Researcher: The surface this nanobody covers belongs to a bacterial nucleotidyltransferase domain protein, and it spans helices, strands and loops, with acidic, basic and hydrophobic side chains close together.

The target sequence is: MKNKQIKNKKLKSLLPKIENRIRTTFGSKVLKIILFGSYARGDYNSESDVDIFVLINDNNLRKYRKDRVKIITEFLESNNLLLSIRIITADNFSTYKDVIPFYQNVMSQGITLYG

The starting nanobody is: EVQLVESGGRLVRTGGSLRLSCAASGRTISTSIVGWFRQAPGKEREVVAAILDEEGDTWHADFVKGRFTISRDNAKNTVYLQMNSLKPEDTAVYYCAATVVDESTGYSGQYWGQGTQVTVSS

A model of the two together, with the target as the first chain:
């Protein structure tokens, strides 16, 4: 995996915590957790948000909505950090991965945290 | 691209009220996570309040609960911060920020306004 190392010290220590909270809160249907955006590309600055892609084997995404809000709130309160968490179903990803540039770019440029 | 422009900051007396506005252009922010941050001289920037999803779930920092309220007007593509019972320690430059993901390119970014100064006198 080329040049995907996280250099920001604060973020490097937080990513395992973010991964763990997502996995334990959303449960066993989580397939992948991927960091994307500026931190994955390496062009971040002190003002950059943290972008997380979650692939989930569950077509009922509504059941995760409050849990997503809870996780975002935890990192706002504890770390003054505004997370962006995007949840995509395995079925949707499988159907559109060859035509949606976002999916292609997350998979090619993202840093896998889990899966 | 997205531009955010804050307005409404001014000098007010302790106990006064203000409403800050954050007008977005270029792209709708109705599905974005949007937050108000503040930075006082010599201090780190801190999050004050946020709208956390399209459904309108909100969060407010403990130090402003009961005094400040974040809201969004989707028709005007504008986010507000209503500030009541202002104290001198609320003096700061207030910034809005929005997280936007461009699904067509996979680019994601957080966009910031220029800030608006709020000064609360005793």
């Amino acid at each position: 995996m080329k040049n995907k190392q996280i250099k920001n010290k604060k973020l490097k220590s937080l990513l395992p915590k973010i991964e763990n909270r997502i996995r334990t809160t959303f449960g066993s249907k989580v397939l992948k957790i991927i960091l994307f955006g500026s931190y994955a590309r390496g062009d971040y600055n002190s003002e950059s948000d943290v972008d997380i892609f979650v692939l989930i084997n569950d077509n009922n995404l509504r059941k995760y909505r409050k849990d997503r809000v809870k996780i975002i709130t935890e990192f706002l309160e504890s770390n003054n950090l505004l997370l962006s968490i995007r949840i995509i179903t395995a079925d949707n990803f499988s159907t559109y991965k060859d035509v949606i540039p976002f999916y292609q770019n997350v998979m090619s440029q993202g840093i896998t945290l889990y899966g | 691209e997205v531009q955010l422009v804050e307005s409404g900051g001014r000098l007010v007396r302790t106990g006064g009220s203000l409403r800050l506005s954050c007008a977005a252009s270029g792209r709708t922010i109705s599905t974005s996570i949007v937050g108000w941050f503040r930075q006082a001289p010599g201090k780190e920037r801190e999050v004050v309040a946020a709208i956390l999803d399209e459904e309108g779930d909100t969060w407010h920092a403990d130090f402003v609960k009961g005094r400040f309220t974040i809201s969004r007007d989707n028709a005007k593509n504008t986010v507000y911060l209503q500030m009541n019972s202002l104290k001198p320690e609320d003096t700061a430059v207030y910034y809005c920020a929005a997280t936007v993901v461009d699904e067509s390119t996979g680019y994601s970014g957080q966009y910031w306004g220029q800030g608006t100064q709020v000064t609360v006198s005793s």

Numbering runs sequentially along each chain, not by an antibody scheme. How do the two meet?

Modeller: The binder's CDR2 lies against target R65, V69, T73, L76 and E77, its framework meets target E47 and N80, and CDR3 reaches target F36, D49, R86 and F102. All structures, and every gain, loss or tie in binding, are computed rather than measured. Each design is built on the best so far, the baseline.

Researcher: Is the design with A50→F in CDR2, plus T99→H and E103→Y in CDR3, predicted to be the better binder?

Modeller: No, it is predicted to be far worse. In the baseline, binder A50 grazes target L76, T99 hydrogen-bonds to target D49, and E103 forms a salt bridge with target R86. The variant has no reliable placement, so its contacts are unknown and no single substitution can be blamed.

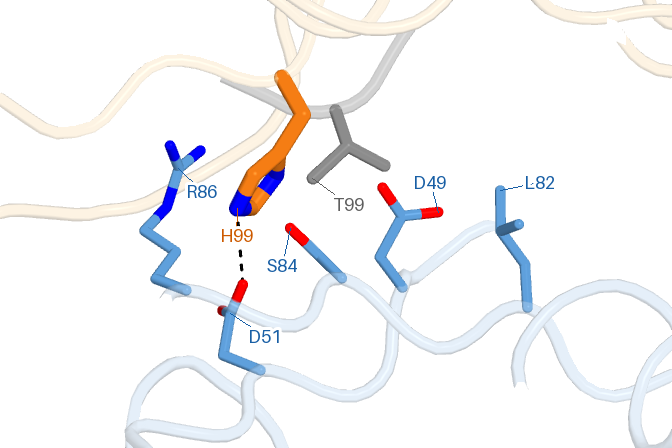
T99→H is shown with target D49, D51, L82, S84 and R86, the old side chain in gray, the new in orange and target residules in blue. In every panel, a dashed line is a polar contact in that particular model; the description keeps to bonds found in a majority of the models.

Researcher: Does D53→K in CDR2 do anything to binding?

Modeller: Yes, it greatly weakens predicted binding, leaving no dependable pose. Binder D53 lightly touches target R65, R68 and V69. Lysine puts a positive charge where a negative one faced those arginines, so repulsion is a plausible cause.

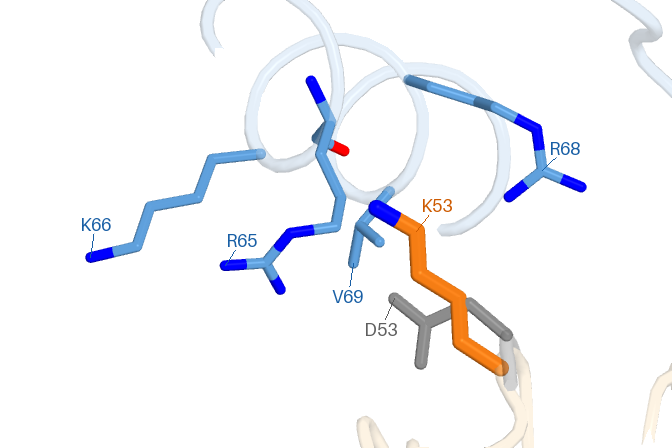
D53→K is laid onto the earlier design's pose, beside target R65, K66, R68 and V69.

Researcher: Rank V101→S, Y107→G and Q110→E, together in CDR3, against the baseline.

Modeller: The baseline is predicted to bind far more strongly. Its V101 rests against target F36, R86 and F102, Y107 against target R41, and Q110 against target D49. The variant cannot be placed with confidence. Lost packing and a new acid beside D49 could both contribute.

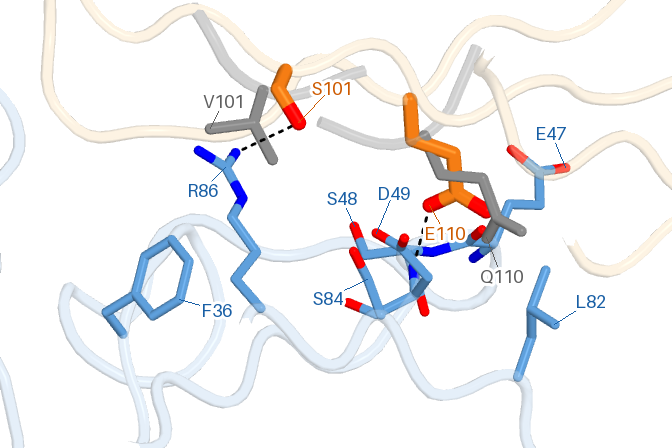
Q110→E and V101→S are shown with target F36, E47, D49, L82 and R86.

Researcher: Should I expect a boost from D53→E in CDR2 with S104→V and Y107→W in CDR3?

Modeller: No, expect a steep decline. Binder D53 only brushes the helix around target R65, S104 brushes target P101, and Y107 leans on target R41. Although 53 stays acidic and 107 aromatic, no trustworthy pose emerges, and the old contacts do not explain why.

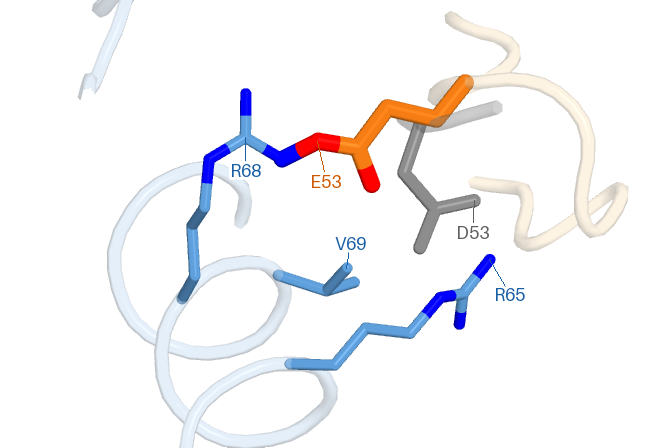
D53→E is shown with target R65, R68 and V69.

Researcher: Is Q110→I in CDR3 predicted to make a better binder?

Modeller: Yes, it is predicted better, and becomes the baseline. Glutamine lies against target D49, while isoleucine covers both S48 and D49. Binder T99 also gives up its hydrogen bond to D49 and gains packing against target L82. The branched nonpolar side chain may simply fit this loop more snugly.

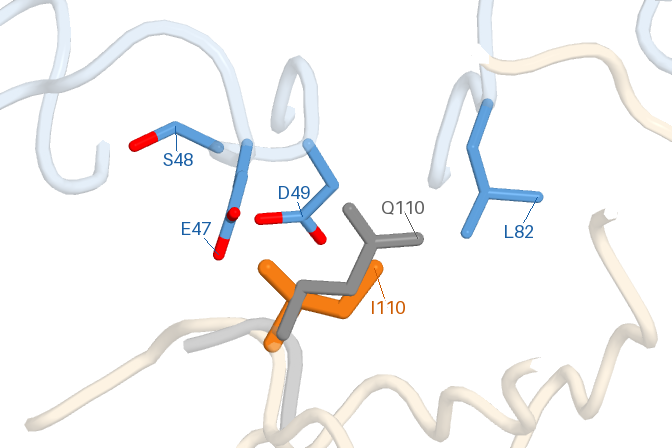
Q110→I is shown with target E47, S48, D49 and L82.

Researcher: Do V101→S, E103→Y and S104→R, all in CDR3, change binding at all?

Modeller: Not really; the prediction is about level, so the baseline stays. Binder S101 keeps only a trace of valine's packing. At 103, tyrosine trades the salt bridge with target R86 for a hydrogen bond and adds packing against R86 and I100, keeping the contacts with target F102. Binder R104, like serine, hardly reaches target P101. Gains at 103 may offset losses at 101.

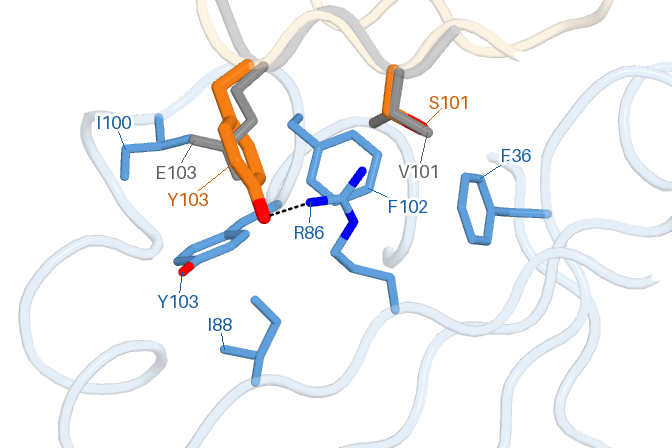
E103→Y and V101→S are shown with target F36, R86, I100 and F102.

Researcher: Which binds more strongly, the V101→D design or the baseline?

Modeller: The baseline, by a wide predicted margin. Valine nestles among target F36, R86 and F102, whereas the aspartate design finds no convincing pose. Burying a carboxylate beside aromatic rings probably costs more than the nearby arginine can repay.

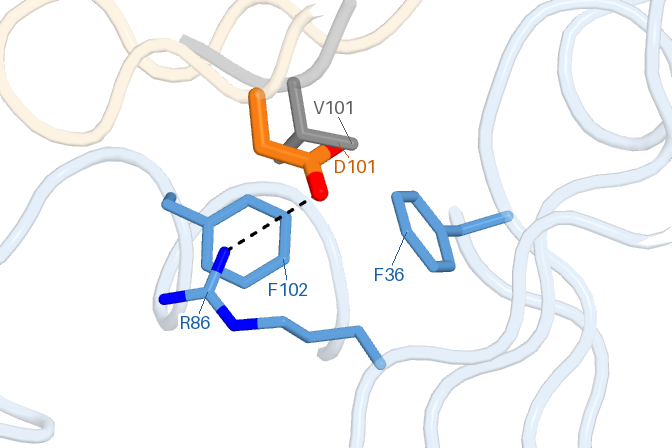
V101→D is shown with target F36, R86 and F102.

Researcher: Should I expect V101→K, G106→Q and G109→R in CDR3 to boost binding?

Modeller: No, expect a large drop, with the binder's placement uncertain. Lysine brings charge to valine's aromatic surroundings. In the baseline, binder G106 makes a backbone hydrogen bond to target N105 and G109 skims target D49 and D51. Glycine permits backbone shapes that other residues resist, so the loop may also be strained.

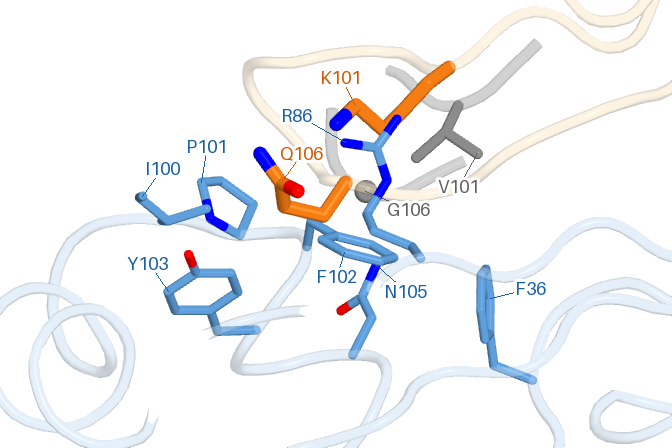
G106→Q and V101→K are laid onto the earlier design's pose, near target F36, R86, F102 and N105.

Researcher: Is E55→K in CDR2, with S104→V and G109→K in CDR3, predicted to bind better?

Modeller: No, it is predicted much worse and has no credible pose. Binder E55 lies against target R65, which lysine may repel. Binder S104 and G109 make only glancing contacts, with target P101 and with D49 and D51 respectively, but their share of the loss cannot be separated.

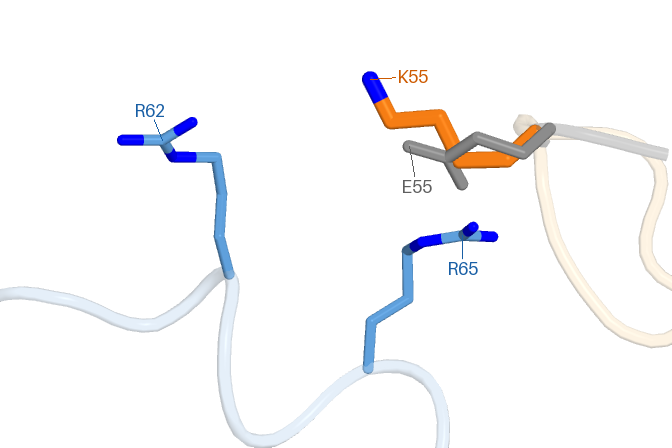
E55→K is shown with target R62 and R65.

Researcher: Do G106→L, G109→R and I110→Y in CDR3 affect binding?

Modeller: Yes, modelled binding weakens sharply. Binder L106 moves its backbone hydrogen bond from target N105 to R86 and meets target F102 and Y103. Binder Y110 extends to target E47 and L82, while R109 finds no lasting partner. CDR2 gains contacts, but binder T99 loses its packing against target D49 and L82, and V101 loses target F102. The added bulk may displace CDR3.

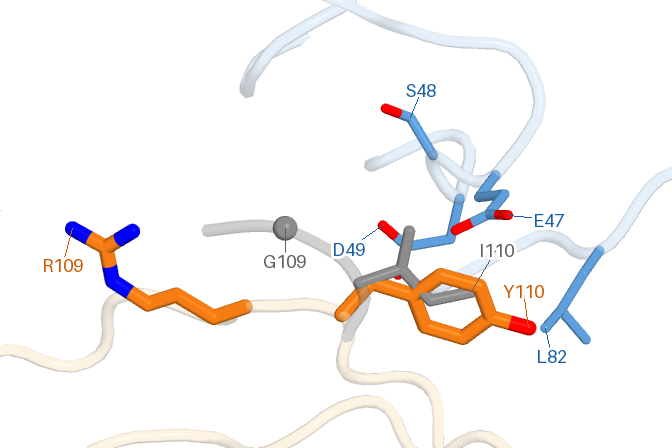
I110→Y and G109→R are shown with target E47, S48, D49 and L82.

Researcher: How does S108→Y in CDR3 rank against the baseline?

Modeller: The baseline is predicted to be much stronger. Serine sits against target F36, and with tyrosine there is no reliable complex to inspect. The ring may be awkward to accommodate in this version of the loop, though that remains an inference.

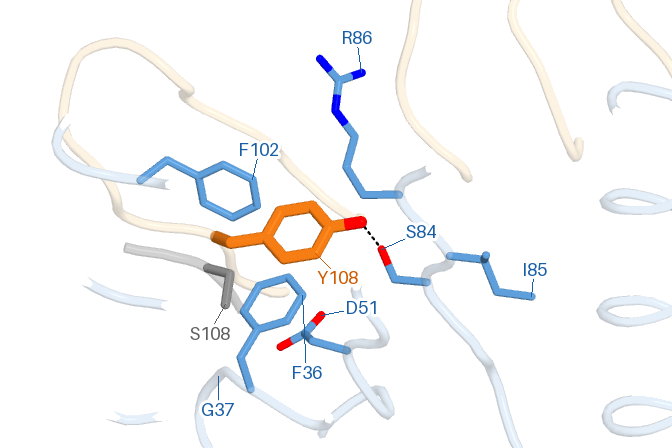
S108→Y is shown with target F36, G37, D51, R86 and F102.

Researcher: Should I expect G109→I alone to help?

Modeller: No, expect binding to fall a long way. Binder G109 scarcely touches target D49 and D51, yet the isoleucine design cannot be confidently positioned. Glycine probably matters here for its small size or backbone freedom.

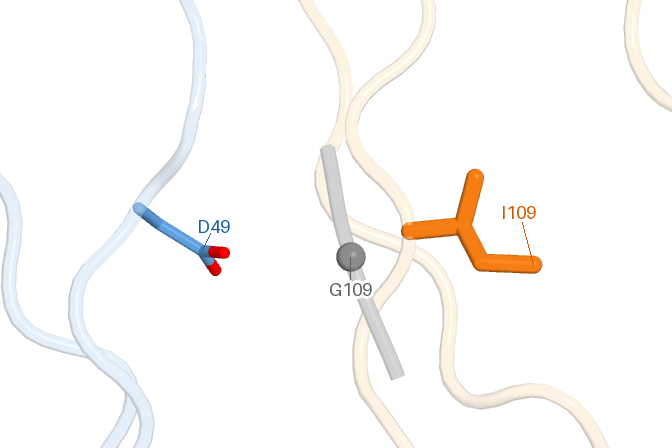
G109→I is shown with target D49.

Researcher: Is the CDR3 combination T99→Y, E103→L and S104→Y predicted to be the better binder?

Modeller: Yes, it is predicted better, and all three join I110 in the baseline. Where threonine meets target D49 and L82, binder Y99 also covers V50, D51, L83 and S84, hydrogen-bonding to the backbone of V50 and L82. Binder L103 gives up the salt bridge to target R86 but adds target I100, keeping its packing and backbone hydrogen bond with F102. Binder Y104 still only grazes target P101, while binder F37 and A50 gain contact with target L82. This design alone cannot apportion the credit.

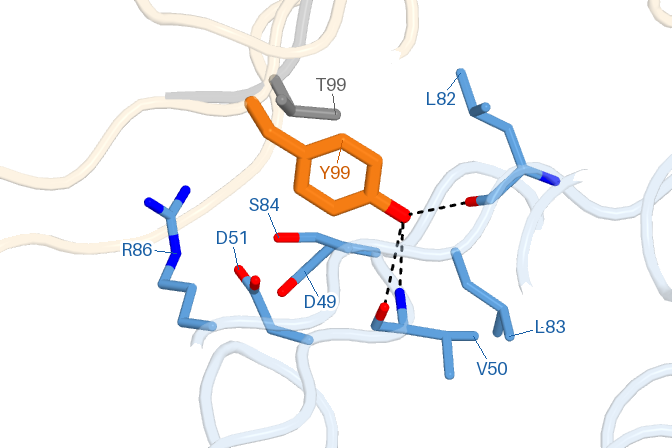
T99→Y is shown with target D49, V50, D51, L82, L83 and S84.

Researcher: Does Y99→D do anything to binding?

Modeller: Yes, it weakens predicted binding. Aspartate gains a salt bridge to target R86 and a hydrogen bond to S84, but sits near the like charges of target D49 and D51. Tyrosine's bonds to the target backbone and most of its packing disappear, as do the contacts of binder F37 and A50 with target L82. These costs apparently outweigh the new bonds.

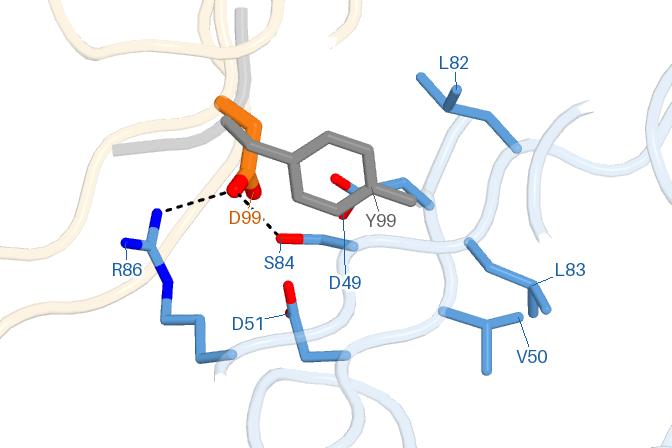
Y99→D is shown with target D49, D51, L82, S84 and R86.

Researcher: Rank L103→E, which restores the starting residue, against the baseline.

Modeller: The baseline is computed to bind far more strongly. Glutamate regains the salt bridge with target R86 but loses the packing against I100 and F102 and the backbone bond to F102. Binder W112 also loses its hydrogen bond to target E47. This isolates leucine's value in the current loop, and suggests that covering the hydrophobic patch matters more than pairing charges.

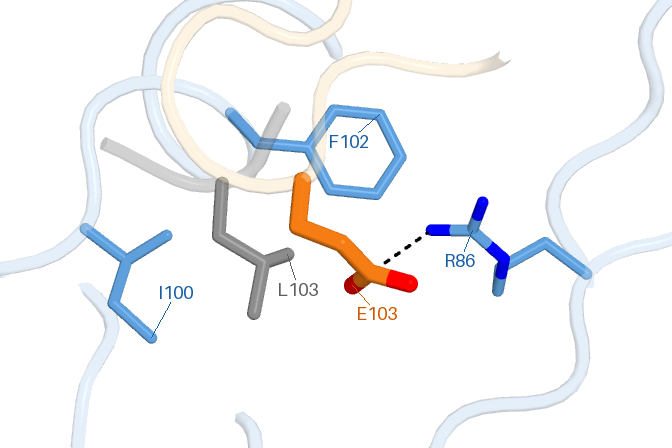
L103→E is shown with target R86, I100 and F102.

Researcher: Should I expect a boost from L103→W, Y104→L and G106→W?

Modeller: No, expect a major decline. Binder W106 spreads over target F36, F102, N105, V106 and Q109, hydrogen-bonding to Q109, but glycine's backbone bond to N105 is gone. Binder W103 touches target F102 without leucine's backbone bond or its contact with I100. Binder L104 has no stable contact, and Y99 loses its packing against target V50. The large rings may unseat the loop despite the surface they cover.

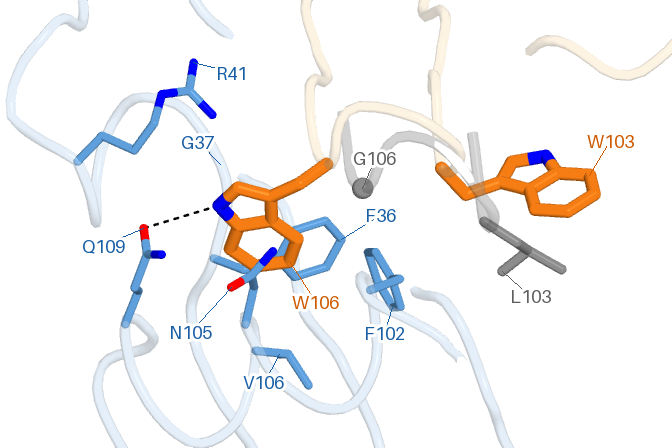
G106→W and L103→W are shown with target F36, F102, N105, V106 and Q109.

Researcher: Is D57→T in CDR2, with Y99→F and S108→W in CDR3, predicted to be better?

Modeller: No, it is predicted worse. Binder T57 loses the salt bridge to target R65 and most contact with V69. Lacking the hydroxyl, F99 makes no hydrogen bonds to the backbone of target V50 and L82. Binder W108 loses serine's backbone bond to target R41 but packs more widely, reaching G37, N105 and Q109, so a large ring can be accommodated there. The lost polar bonds may explain the decline.

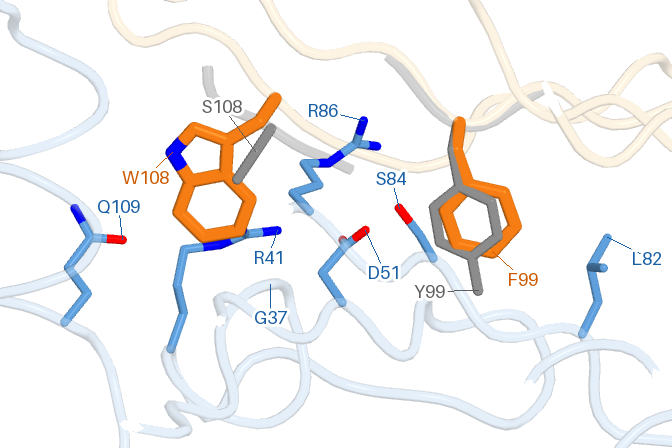
Y99→F and S108→W are shown with target G37, R41, D51, L82, S84 and Q109.

Researcher: Do E55→S and D57→A in CDR2, with Y104→D in CDR3, make any difference?

Modeller: Yes, predicted binding is far weaker, with no dependable pose. Binder E55 lies against target R65 and D57 forms a salt bridge with it, so removing both acids is a plausible cause. The new charge at binder 104, near target P101, may also contribute.

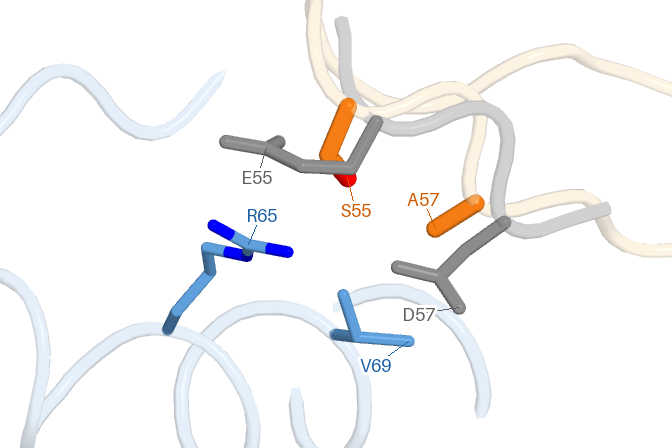
D57→A and E55→S are shown with target R65 and V69.

Researcher: Which binds more strongly, V101→M or the baseline?

Modeller: Neither; they look equivalent in the predictions, so valine stays. Methionine rests against target R86 and F102 just as valine does, suggesting that this site accepts a longer nonpolar side chain without rewarding it.

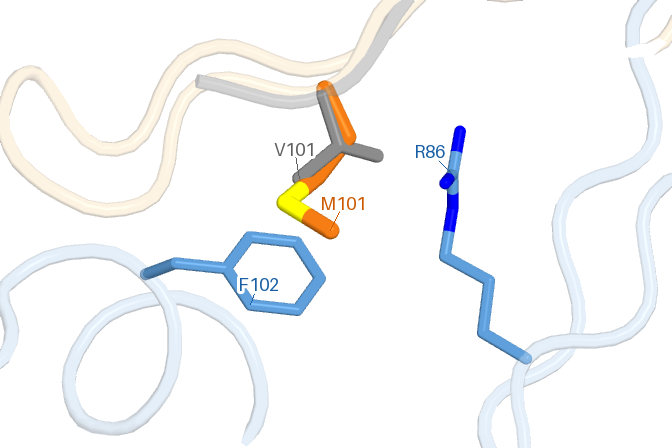
V101→M is shown with target R86 and F102.

Researcher: Which design comes out best overall?

Modeller: The one carrying T99→Y, E103→L, S104→Y and Q110→I. It is predicted to bind far better than the starting nanobody, and its interface is modelled with confidence.

Its sequence is: EVQLVESGGRLVRTGGSLRLSCAASGRTISTSIVGWFRQAPGKEREVVAAILDEEGDTWHADFVKGRFTISRDNAKNTVYLQMNSLKPEDTAVYYCAAYVVDLYTGYSGIYWGQGTQVTVSS

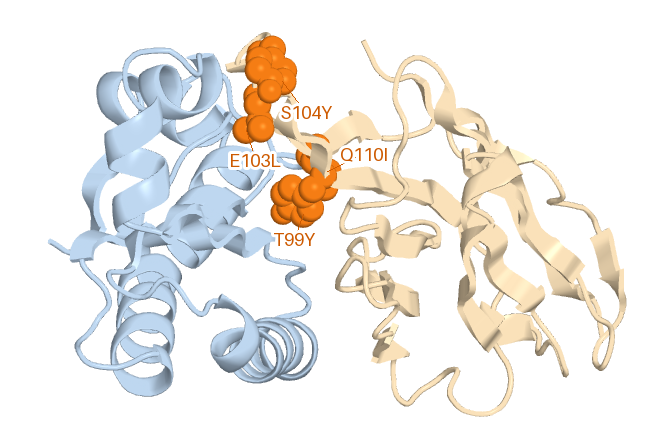
The whole final complex is shown with the target pale blue, the binder pale orange and side chains that differ from the start as orange spheres.

Researcher: What does this target want from a binder?

Modeller: The predictions favor a CDR3 that combines close packing with hydrogen bonds to the target backbone. That means tyrosine at binder 99, bridging target V50 and L82, leucine at 103 against target I100 and F102, and isoleucine at 110 beside target D49. Valine or methionine suits binder 101, while 104 makes little contact and has no demonstrated benefit of its own.

They also favor keeping the acids at binder 53, 55 and 57 around target R65, glycine at 109, serine at 108 and, less certainly, glycine at 106. Binder R45, V47, W59 and W112 supply further contacts, though no substitution tests them. The predictions argue against charge at binder 101, acids at 99 or 103, lysine facing the target's arginines, and bulk that adds contacts at the expense of existing ones.